# A nanobody against formate dehydrogenase subunit delta

A protein surface that mixes oily and polar side chains poses two problems at once. A binder has to cover the nonpolar groups closely, and it has to repay any polar group that it cuts off from water. The site on formate dehydrogenase subunit delta from Spongiibacteraceae was such a surface, a largely helical patch with methionines and aromatic rings among histidines, serines and an arginine. The binder was a nanobody (VHH) of 113 residues. All structures and outcomes here are computed predictions, and none was measured at the bench.

Target sequence: MTNVTTNTLDSAEHLVRMANSIAENLRHGASSDSDAAQQVAHHLRRFWAGSMKTQLKQYVLAGGQGLSDVARQAIDLIG

Starting nanobody: EVQLVESGGGVVQPGGSLRLSCVASRIIDSLGVVAWYRQTPGNQRDWLATIFIDGMTFYADSVKGRFTVSRDNAKNTVYLQMNSLRPEDTALYYCRDYDRDYWGQGTLVTVSS

Here is the predicted structure of the unmutated complex.
């Protein structure tokens, strides 16, 4: 087994960083964490590639370390 | 077969600048979400920057403030402007299109003192 196959953190680190950044930006303009999460989910559905969303979902299933509450809620919303 | 083509690499002195280009080989294949990576021999590819189709951008800490990713959708091209280059930036530079899971063949950047 290669380290790339068993170390999903390296392949997902930039996705986590980007998701958290979007969540932080959208939270400042939102009325609640739930409203922010819906806006982040909308951004993920519209602009993120399918492979990126799959990697994020797999990352959450593996524990989701480092994801903000809003970002994690948004990833749960995209299904 | 659709591929991405990187260009703009070369040899430059420390403190110098280069602009890399990433184009889809066929005009009908619009670039999607594009990221730049770099790789030295024996190491995995390091993510540098990502640009979305709406122009939103993200950077790795190692290059933030020195590198700028941009896109020209009319030309189906993504650019990486690299400023304040350091010997540590010496690598083979790749672009990746996440929508089609394509990679380019790479363009070599050498920063030599």
């Amino acid at each position: 087994m290669t380290n790339v196959t068993t170390n999903t953190l390296d392949s997902a680190e930039h996705l986590v960083r980007m998701a958290n950044s979007i969540a932080e930006n959208l939270r400042h303009g939102a009325s609640s964490d739930s409203d922010a999460a819906q806006q982040v989910a909308h951004h993920l559905r519209r602009f993120w590639a399918g492979s990126m969303k799959t990697q994020l979902k797999q990352y959450v299933l593996a524990g989701g370390q480092g994801l903000s509450d809003v970002a994690r809620q948004a990833i749960d919303l995209i299904g | 077969e659709v591929q991405l083509v990187e260009s703009g690499g070369g040899v430059v002195q420390p403190g110098g600048s280069l602009r890399l280009s990433c184009v889809a080989s066929r005009i009908i294949d619009s670039l999607g979400v594009v990221a730049w990576y770099r790789q030295t021999p024996g190491n995995q590819r390091d993510w540098l920057a990502t640009i979305f189709i709406d122009g939103m951008t993200f950077y790795a800490d190692s290059v933030k403030g020195r590198f700028t990713v941009s896109r020209d959708n009319a030309k189906n091209t993504v650019y990486l402007q690299m400023n304040s280059l350091r010997p540590e930036d010496t690598a083979l530079y790749y672009c990746r299109d996440y929508d089609r899971d394509y990679w380019g063949q790479g363009t070599l950047v050498t920063v030599s003192s």

Residues are numbered sequentially along each chain, not by an antibody convention. Each variant carried one edit and was compared with the parent sequence, meaning the best design up to that point.

In the starting model, the binder's CDR2 covered a nonpolar stretch of the target that included M18, I22, F47, W48 and M52. The binder's V33 in CDR1 and Y98 in CDR3 also met target M52, while framework residues reached target H14 and R17.

## CDR1 and the end of CDR3

Carrying G32L in CDR1, the nanobody was predicted to bind far more weakly than the parent sequence. The glycine had made no consistent contact with the target, and the leucine variant could not be placed reliably, so contacts offered no explanation. Glycine permits backbone angles that other residues resist, and the loop may have needed that freedom.

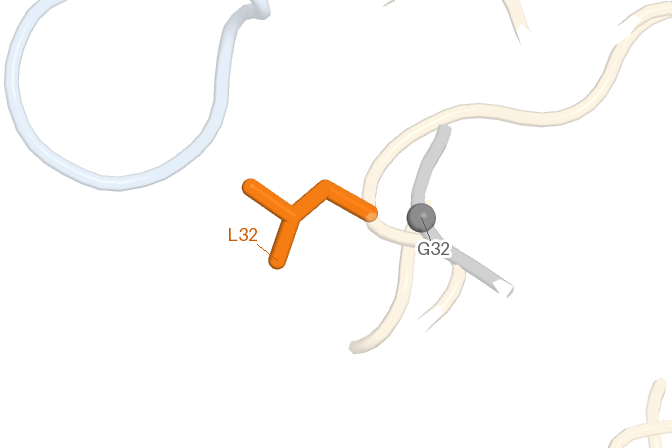
G32L laid onto the parent's pose, with the old side chain in gray and the new in orange; target residues, blue in these close-ups, are too distant to appear. Throughout, dashed lines are the polar contacts of just the one model drawn; a bond that most other predictions lack is treated as absent in the text.

D101V in CDR3 came out as probably tighter in the prediction, and it became the new parent sequence. The aspartate had no lasting partner, and the valine only grazed target T5. However, the pose shifted, and binder Y98 now rested against target H14. The benefit may have come from this reseating more than from the valine's own contact.

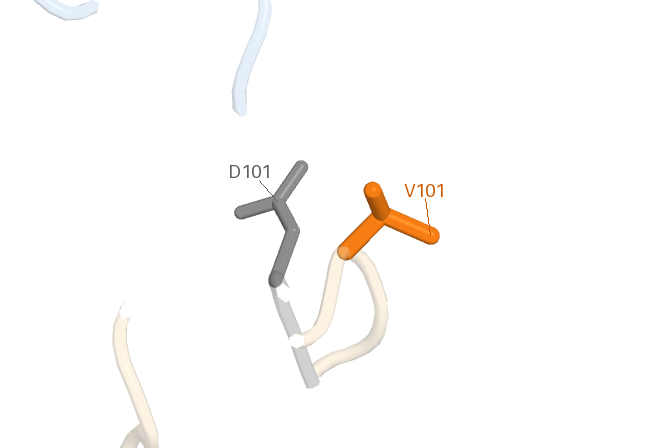
D101V, with the old binder laid onto the new pose and no target residue near enough to draw.

For V33P in CDR1, the computed call was that binding went up, and this edit was also carried forward. Valine had leaned on target M52. Proline kept that contact and added target A49, while the binder's framework W47 reached target M18. Its compact ring plausibly suited this spot and may have steadied the loop.

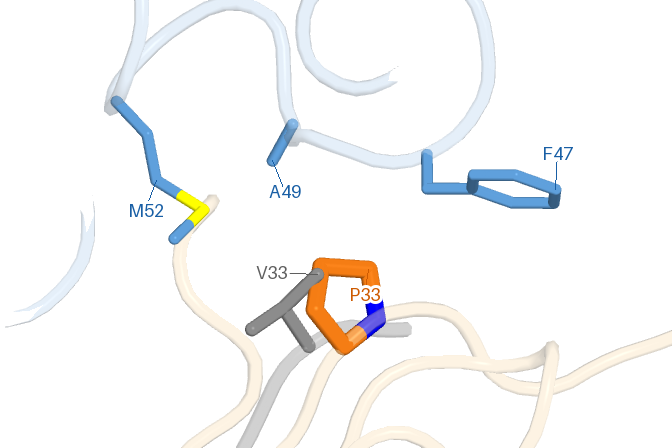
V33P beside target F47, A49 and M52.

## CDR3 and the neighboring CDR1 loop

With Y98F in CDR3, the nanobody was expected to be a much weaker binder, and the parent sequence stood. The tyrosine had hydrogen-bonded to target H14, lain against H14 and M52, and formed a backbone hydrogen bond with S51. Phenylalanine preserved the M52 and S51 interactions but lost both kinds of contact with H14. Since the two residues differ only by a hydroxyl, that group probably secured the ring at the histidine.

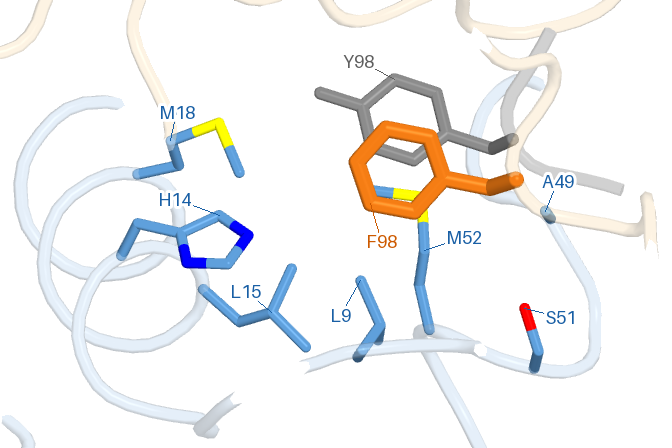
Y98F among target L9, H14, L15, M18, A49, S51 and M52.

L31D in CDR1 was predicted to be about indistinguishable from the parent sequence and was not kept. Neither side chain engaged the target steadily, which may be why a new charge was tolerated. Elsewhere, binder D99 gained contact with target A49, and binder W47 lost target M18.

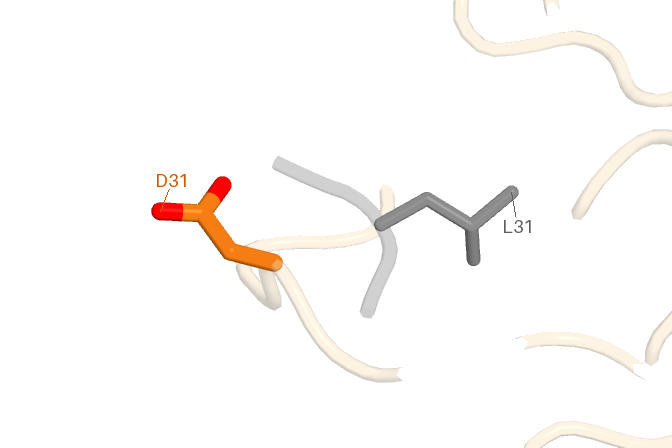
L31D, with the old binder laid onto the new pose and no target residue within drawing range.

The call for D99A in CDR3 was that modelled binding stayed flat, so the parent sequence remained. Aspartate had hydrogen-bonded to target S51, including its backbone, whereas alanine merely brushed A49. Binder W47 again lost target M18. Hydrogen bonds that water can readily replace often add little, and these may have been of that kind.

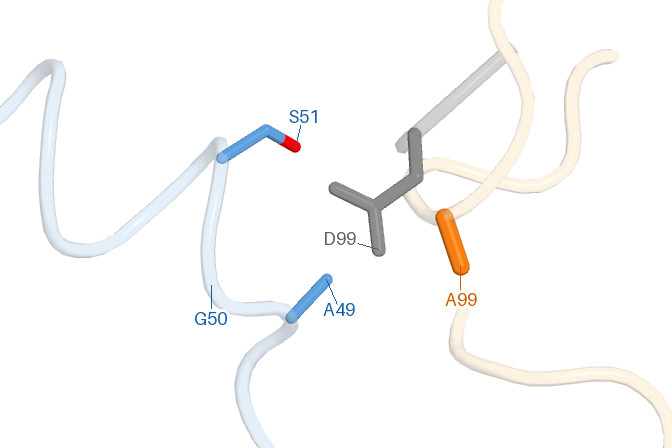
D99A near target A49, G50 and S51.

Carrying Y98M, the binder was predicted to be far weaker, and the edit was dropped. The tyrosine's contacts with target H14, S51 and M52 gave way to a model with no dependable binding position. Methionine is nonpolar enough to cover a surface, but it offers neither a flat ring nor a hydroxyl.

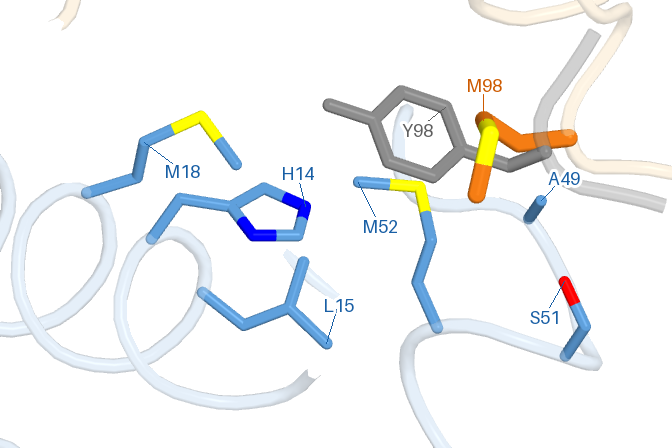
Y98M with target H14, L15, M18, A49, S51 and M52.

## CDR2, CDR1 and the nonpolar patch

I53S in CDR2 was computed to be probably tighter, and it joined V101 and P33 in the parent sequence. Isoleucine had sat against target F47, which serine hardly reached. The contacts therefore did not explain the gain. A small polar residue may simply have suited the loop better than a bulky branched one.

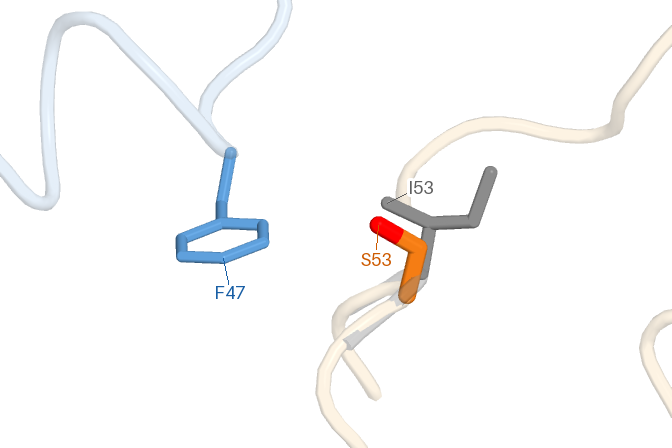
I53S next to target F47.

For F52A in CDR2, predicted binding went sharply down, and the edit was discarded. The binder's phenylalanine had nestled among target M18, H43, F47, W48 and M52, while alanine retained only a glancing contact with F47. Binder P33 picked up target W48 and binder S53 picked up F47, but these apparently could not replace a ring that had tied the patch together.

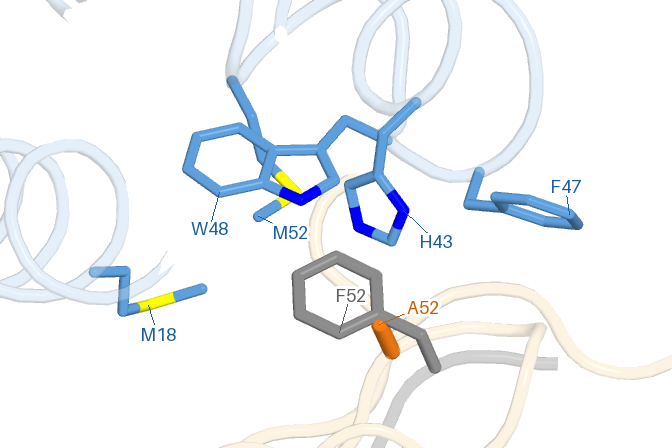
F52A amid target M18, H43, F47, W48 and M52.

With T50A in CDR2, the nanobody was expected to bind more weakly than the parent sequence, which was retained. Threonine had pressed against target M18, and alanine scarcely reached it. The shorter side chain probably left a small gap beside the methionine.

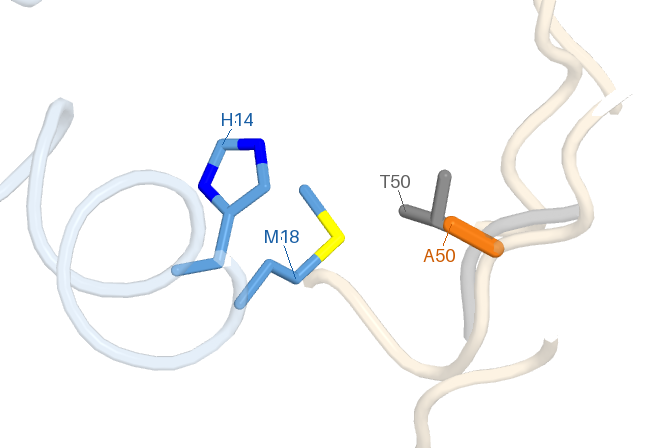
T50A facing target H14 and M18.

P33V, which restored the original CDR1 residue, was predicted to be much looser, so proline stayed. Valine kept target M52 and contacted W48, but it lost A49. This supported the earlier comparison, now with S53 present: proline was preferred in both backgrounds, perhaps for its fit against A49 or its hold on the backbone.

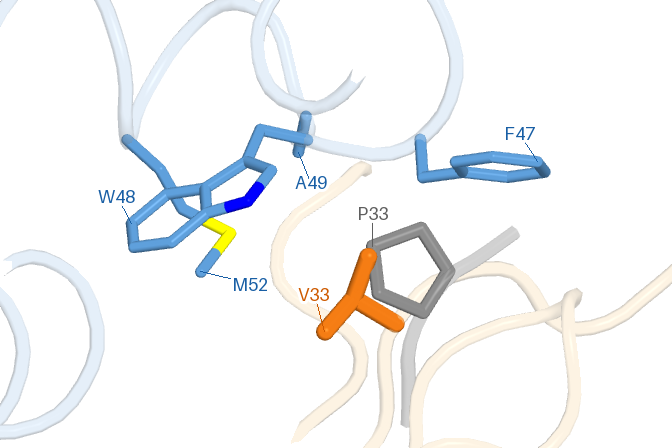
P33V with target F47, W48, A49 and M52.

## CDR3 between the target's histidine and methionine

The computed call for Y98V was a steep fall in binding, and the parent sequence was unchanged. No trustworthy pose emerged to replace the tyrosine's arrangement. A short branched side chain presumably could not span target H14 and M52.

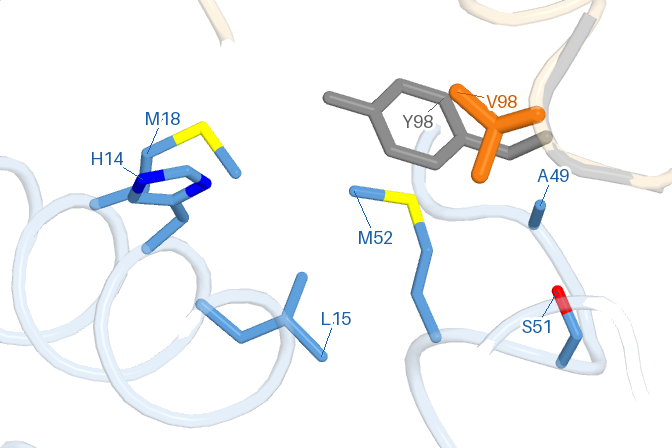
Y98V beside target H14, L15, M18, A49, S51 and M52.

Carrying Y98F, now in the background containing S53, the binder was again predicted to be far weaker, and the edit was set aside. Phenylalanine still lay against target M52, but this time the backbone hydrogen bond with S51 disappeared along with the H14 interactions. The loss of H14 was common to both tests.

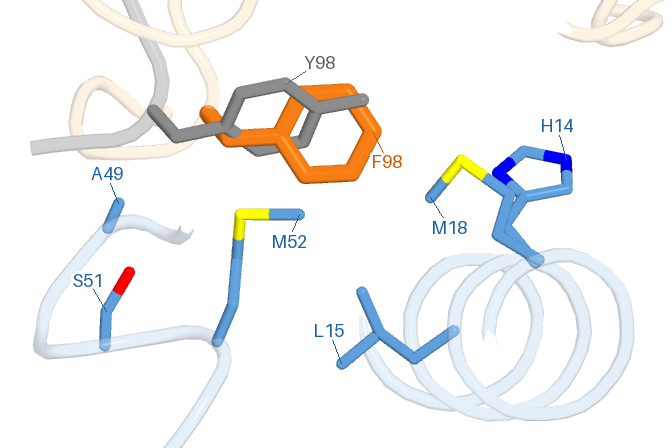
Y98F in the S53 background, with target H14, L15, M18, A49, S51 and M52.

Y98A was modelled as much looser and was not adopted. Alanine maintained the backbone hydrogen bond with target S51 and some contact with M52, but it did not engage H14. Backbone bonds need no particular side chain, and here the surviving contacts seemed insufficient without the tyrosine.

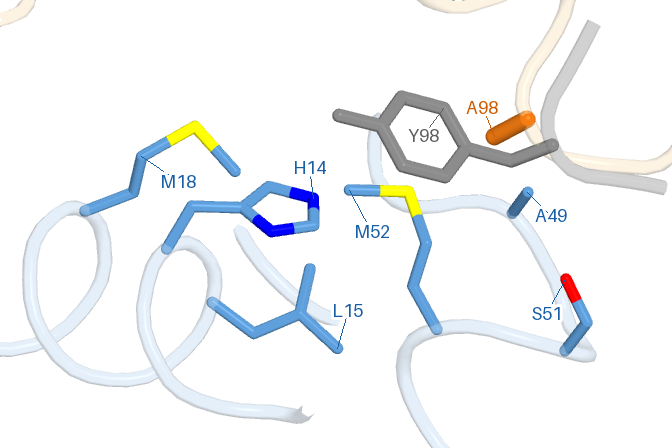
Y98A near target H14, L15, M18, A49, S51 and M52.

## The CDR2 and CDR3 faces

For F52E in CDR2, expected binding dropped heavily, and phenylalanine was kept. Where the ring had contacted target M18, H43, F47, W48 and M52, the glutamate variant yielded no reliable complex. As with alanine, the aromatic surface was gone, and burying a carboxylate among mostly nonpolar groups would probably have added a further cost.

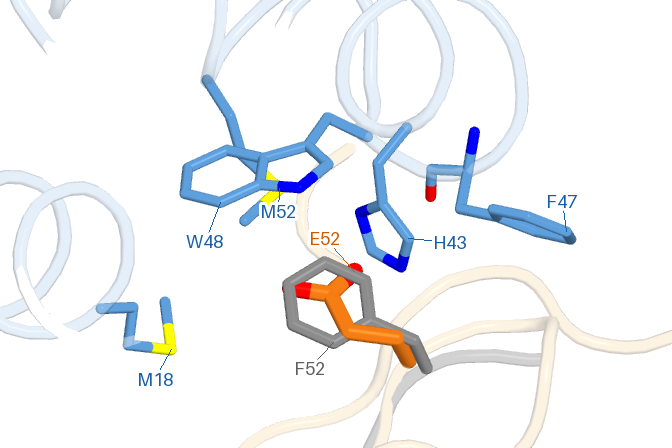
F52E laid onto the parent's pose, with target M18, H43, F47, W48 and M52.

With D99E in CDR3, the nanobody was predicted to bind about as well as the parent sequence, which stayed in place. In this parent, the aspartate only skimmed target A49, G50 and S51. The longer glutamate settled against A49 and hydrogen-bonded to the backbone of G50. Adding a hydrogen bond here thus mattered as little as removing them had with alanine.

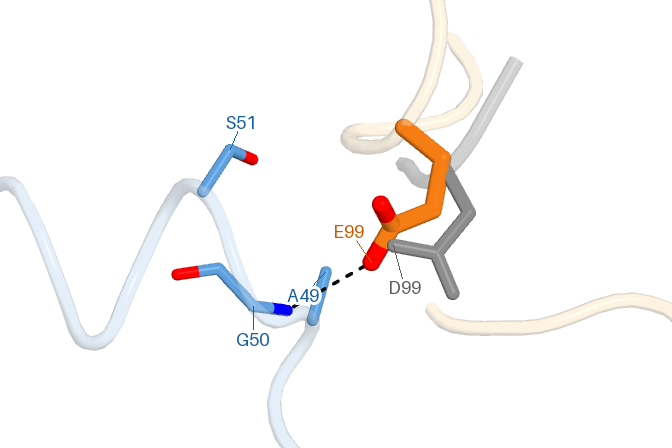
D99E alongside target A49, G50 and S51.

Y98K came out as far looser in the prediction and was rejected. The variant had no convincing pose, so none of the tyrosine's contacts could be confirmed. Lysine can donate hydrogen bonds, but its flexible, charged chain was probably a poor substitute for a hydroxyl held on a rigid ring.

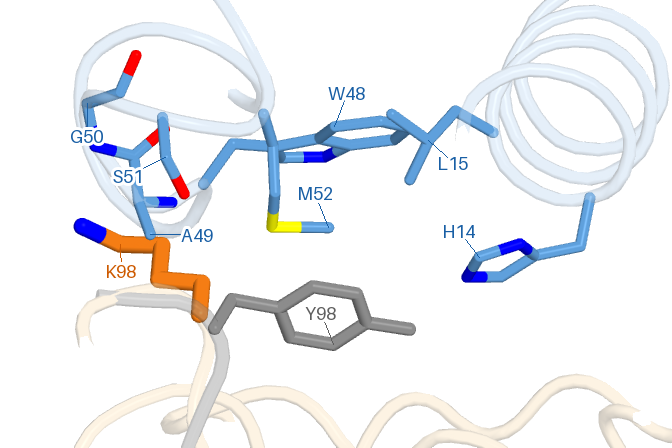
Y98K laid onto the parent's pose, with target H14, L15, W48, A49, G50, S51 and M52.

The call for T50F in CDR2 was a large decline in predicted binding, so threonine remained. Phenylalanine kept target M18 and also reached M52, but binder M56 lost target H43, and binder Y98 no longer lay against target H14. The ring probably crowded its neighbors out of position. Together with the alanine result, this suggested a space sized for something like threonine.

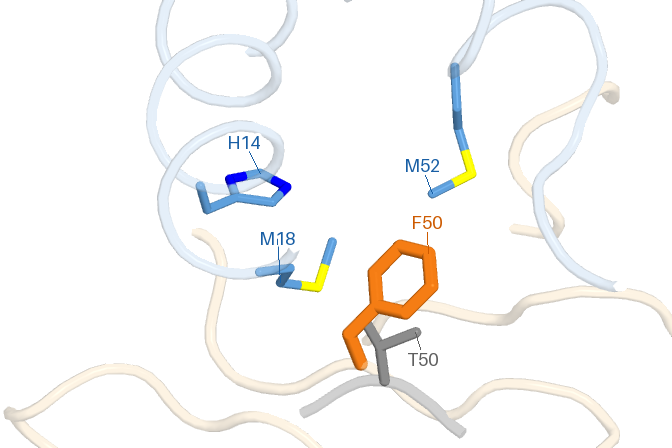
T50F with target H14, M18 and M52.

Carrying Y98H, the binder was expected to be much weaker, and the parent sequence held. Histidine preserved the contact with target M52 and the backbone hydrogen bond with S51, but lost H14. Although aromatic and able to hydrogen-bond, it is shorter than tyrosine and probably could not put a polar atom in the same place.

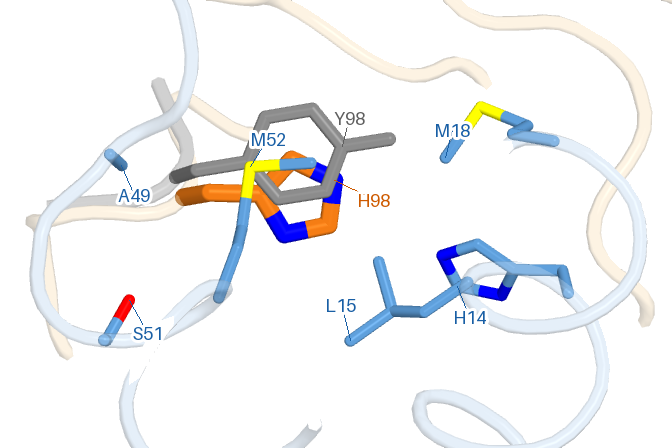
Y98H among target H14, L15, M18, A49, S51 and M52.

## The assembled interface

The best design overall combined D101V, V33P and I53S. It was predicted to bind far better than the starting nanobody, and its interface was modelled with confidence.

Final nanobody: EVQLVESGGGVVQPGGSLRLSCVASRIIDSLGPVAWYRQTPGNQRDWLATIFSDGMTFYADSVKGRFTVSRDNAKNTVYLQMNSLRPEDTALYYCRDYDRVYWGQGTLVTVSS

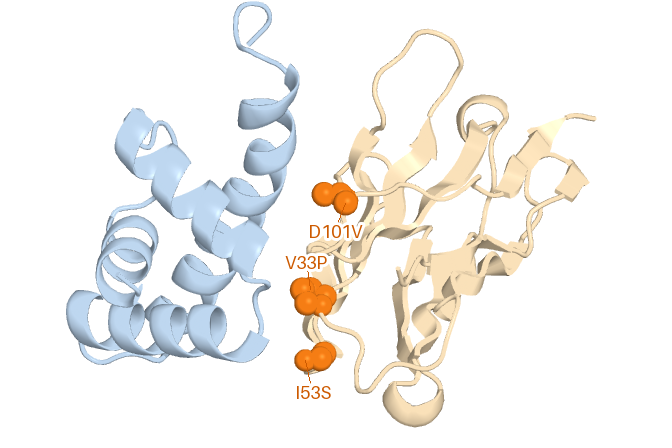
The whole final complex, with the target in pale blue, the binder in pale orange and the side chains that differ from the start as orange spheres.

The predictions favored an interface carried by two binder aromatics. F52 filled the patch formed by target M18, H43, F47, W48 and M52. Y98 bridged target H14 and M52, and every replacement tried either lost H14 or lost a reliable pose. Around these, the models preferred proline at binder position 33 against target A49 and M52, and a modestly sized threonine at 50 against target M18. They also preferred serine over isoleucine at binder 53 and valine over aspartate at 101, for less certain reasons.

Other modelled contacts were never tested by an edit. Binder M56 and F58 covered target I22 and its surroundings, binder W47 met target H14, binder D54 hydrogen-bonded to target H43, and binder D61 formed a salt bridge with target R17.

Binder positions 31 and 99 tolerated the changes tried, with no predicted gain. The predictions argued against leucine in place of binder G32, a small or acidic residue at 52, either alanine or a large ring at 50, and any of the tested substitutes for Y98. Overall, they favored closely fitted nonpolar side chains over the target's methionines, with a tyrosine hydroxyl presented to its H14.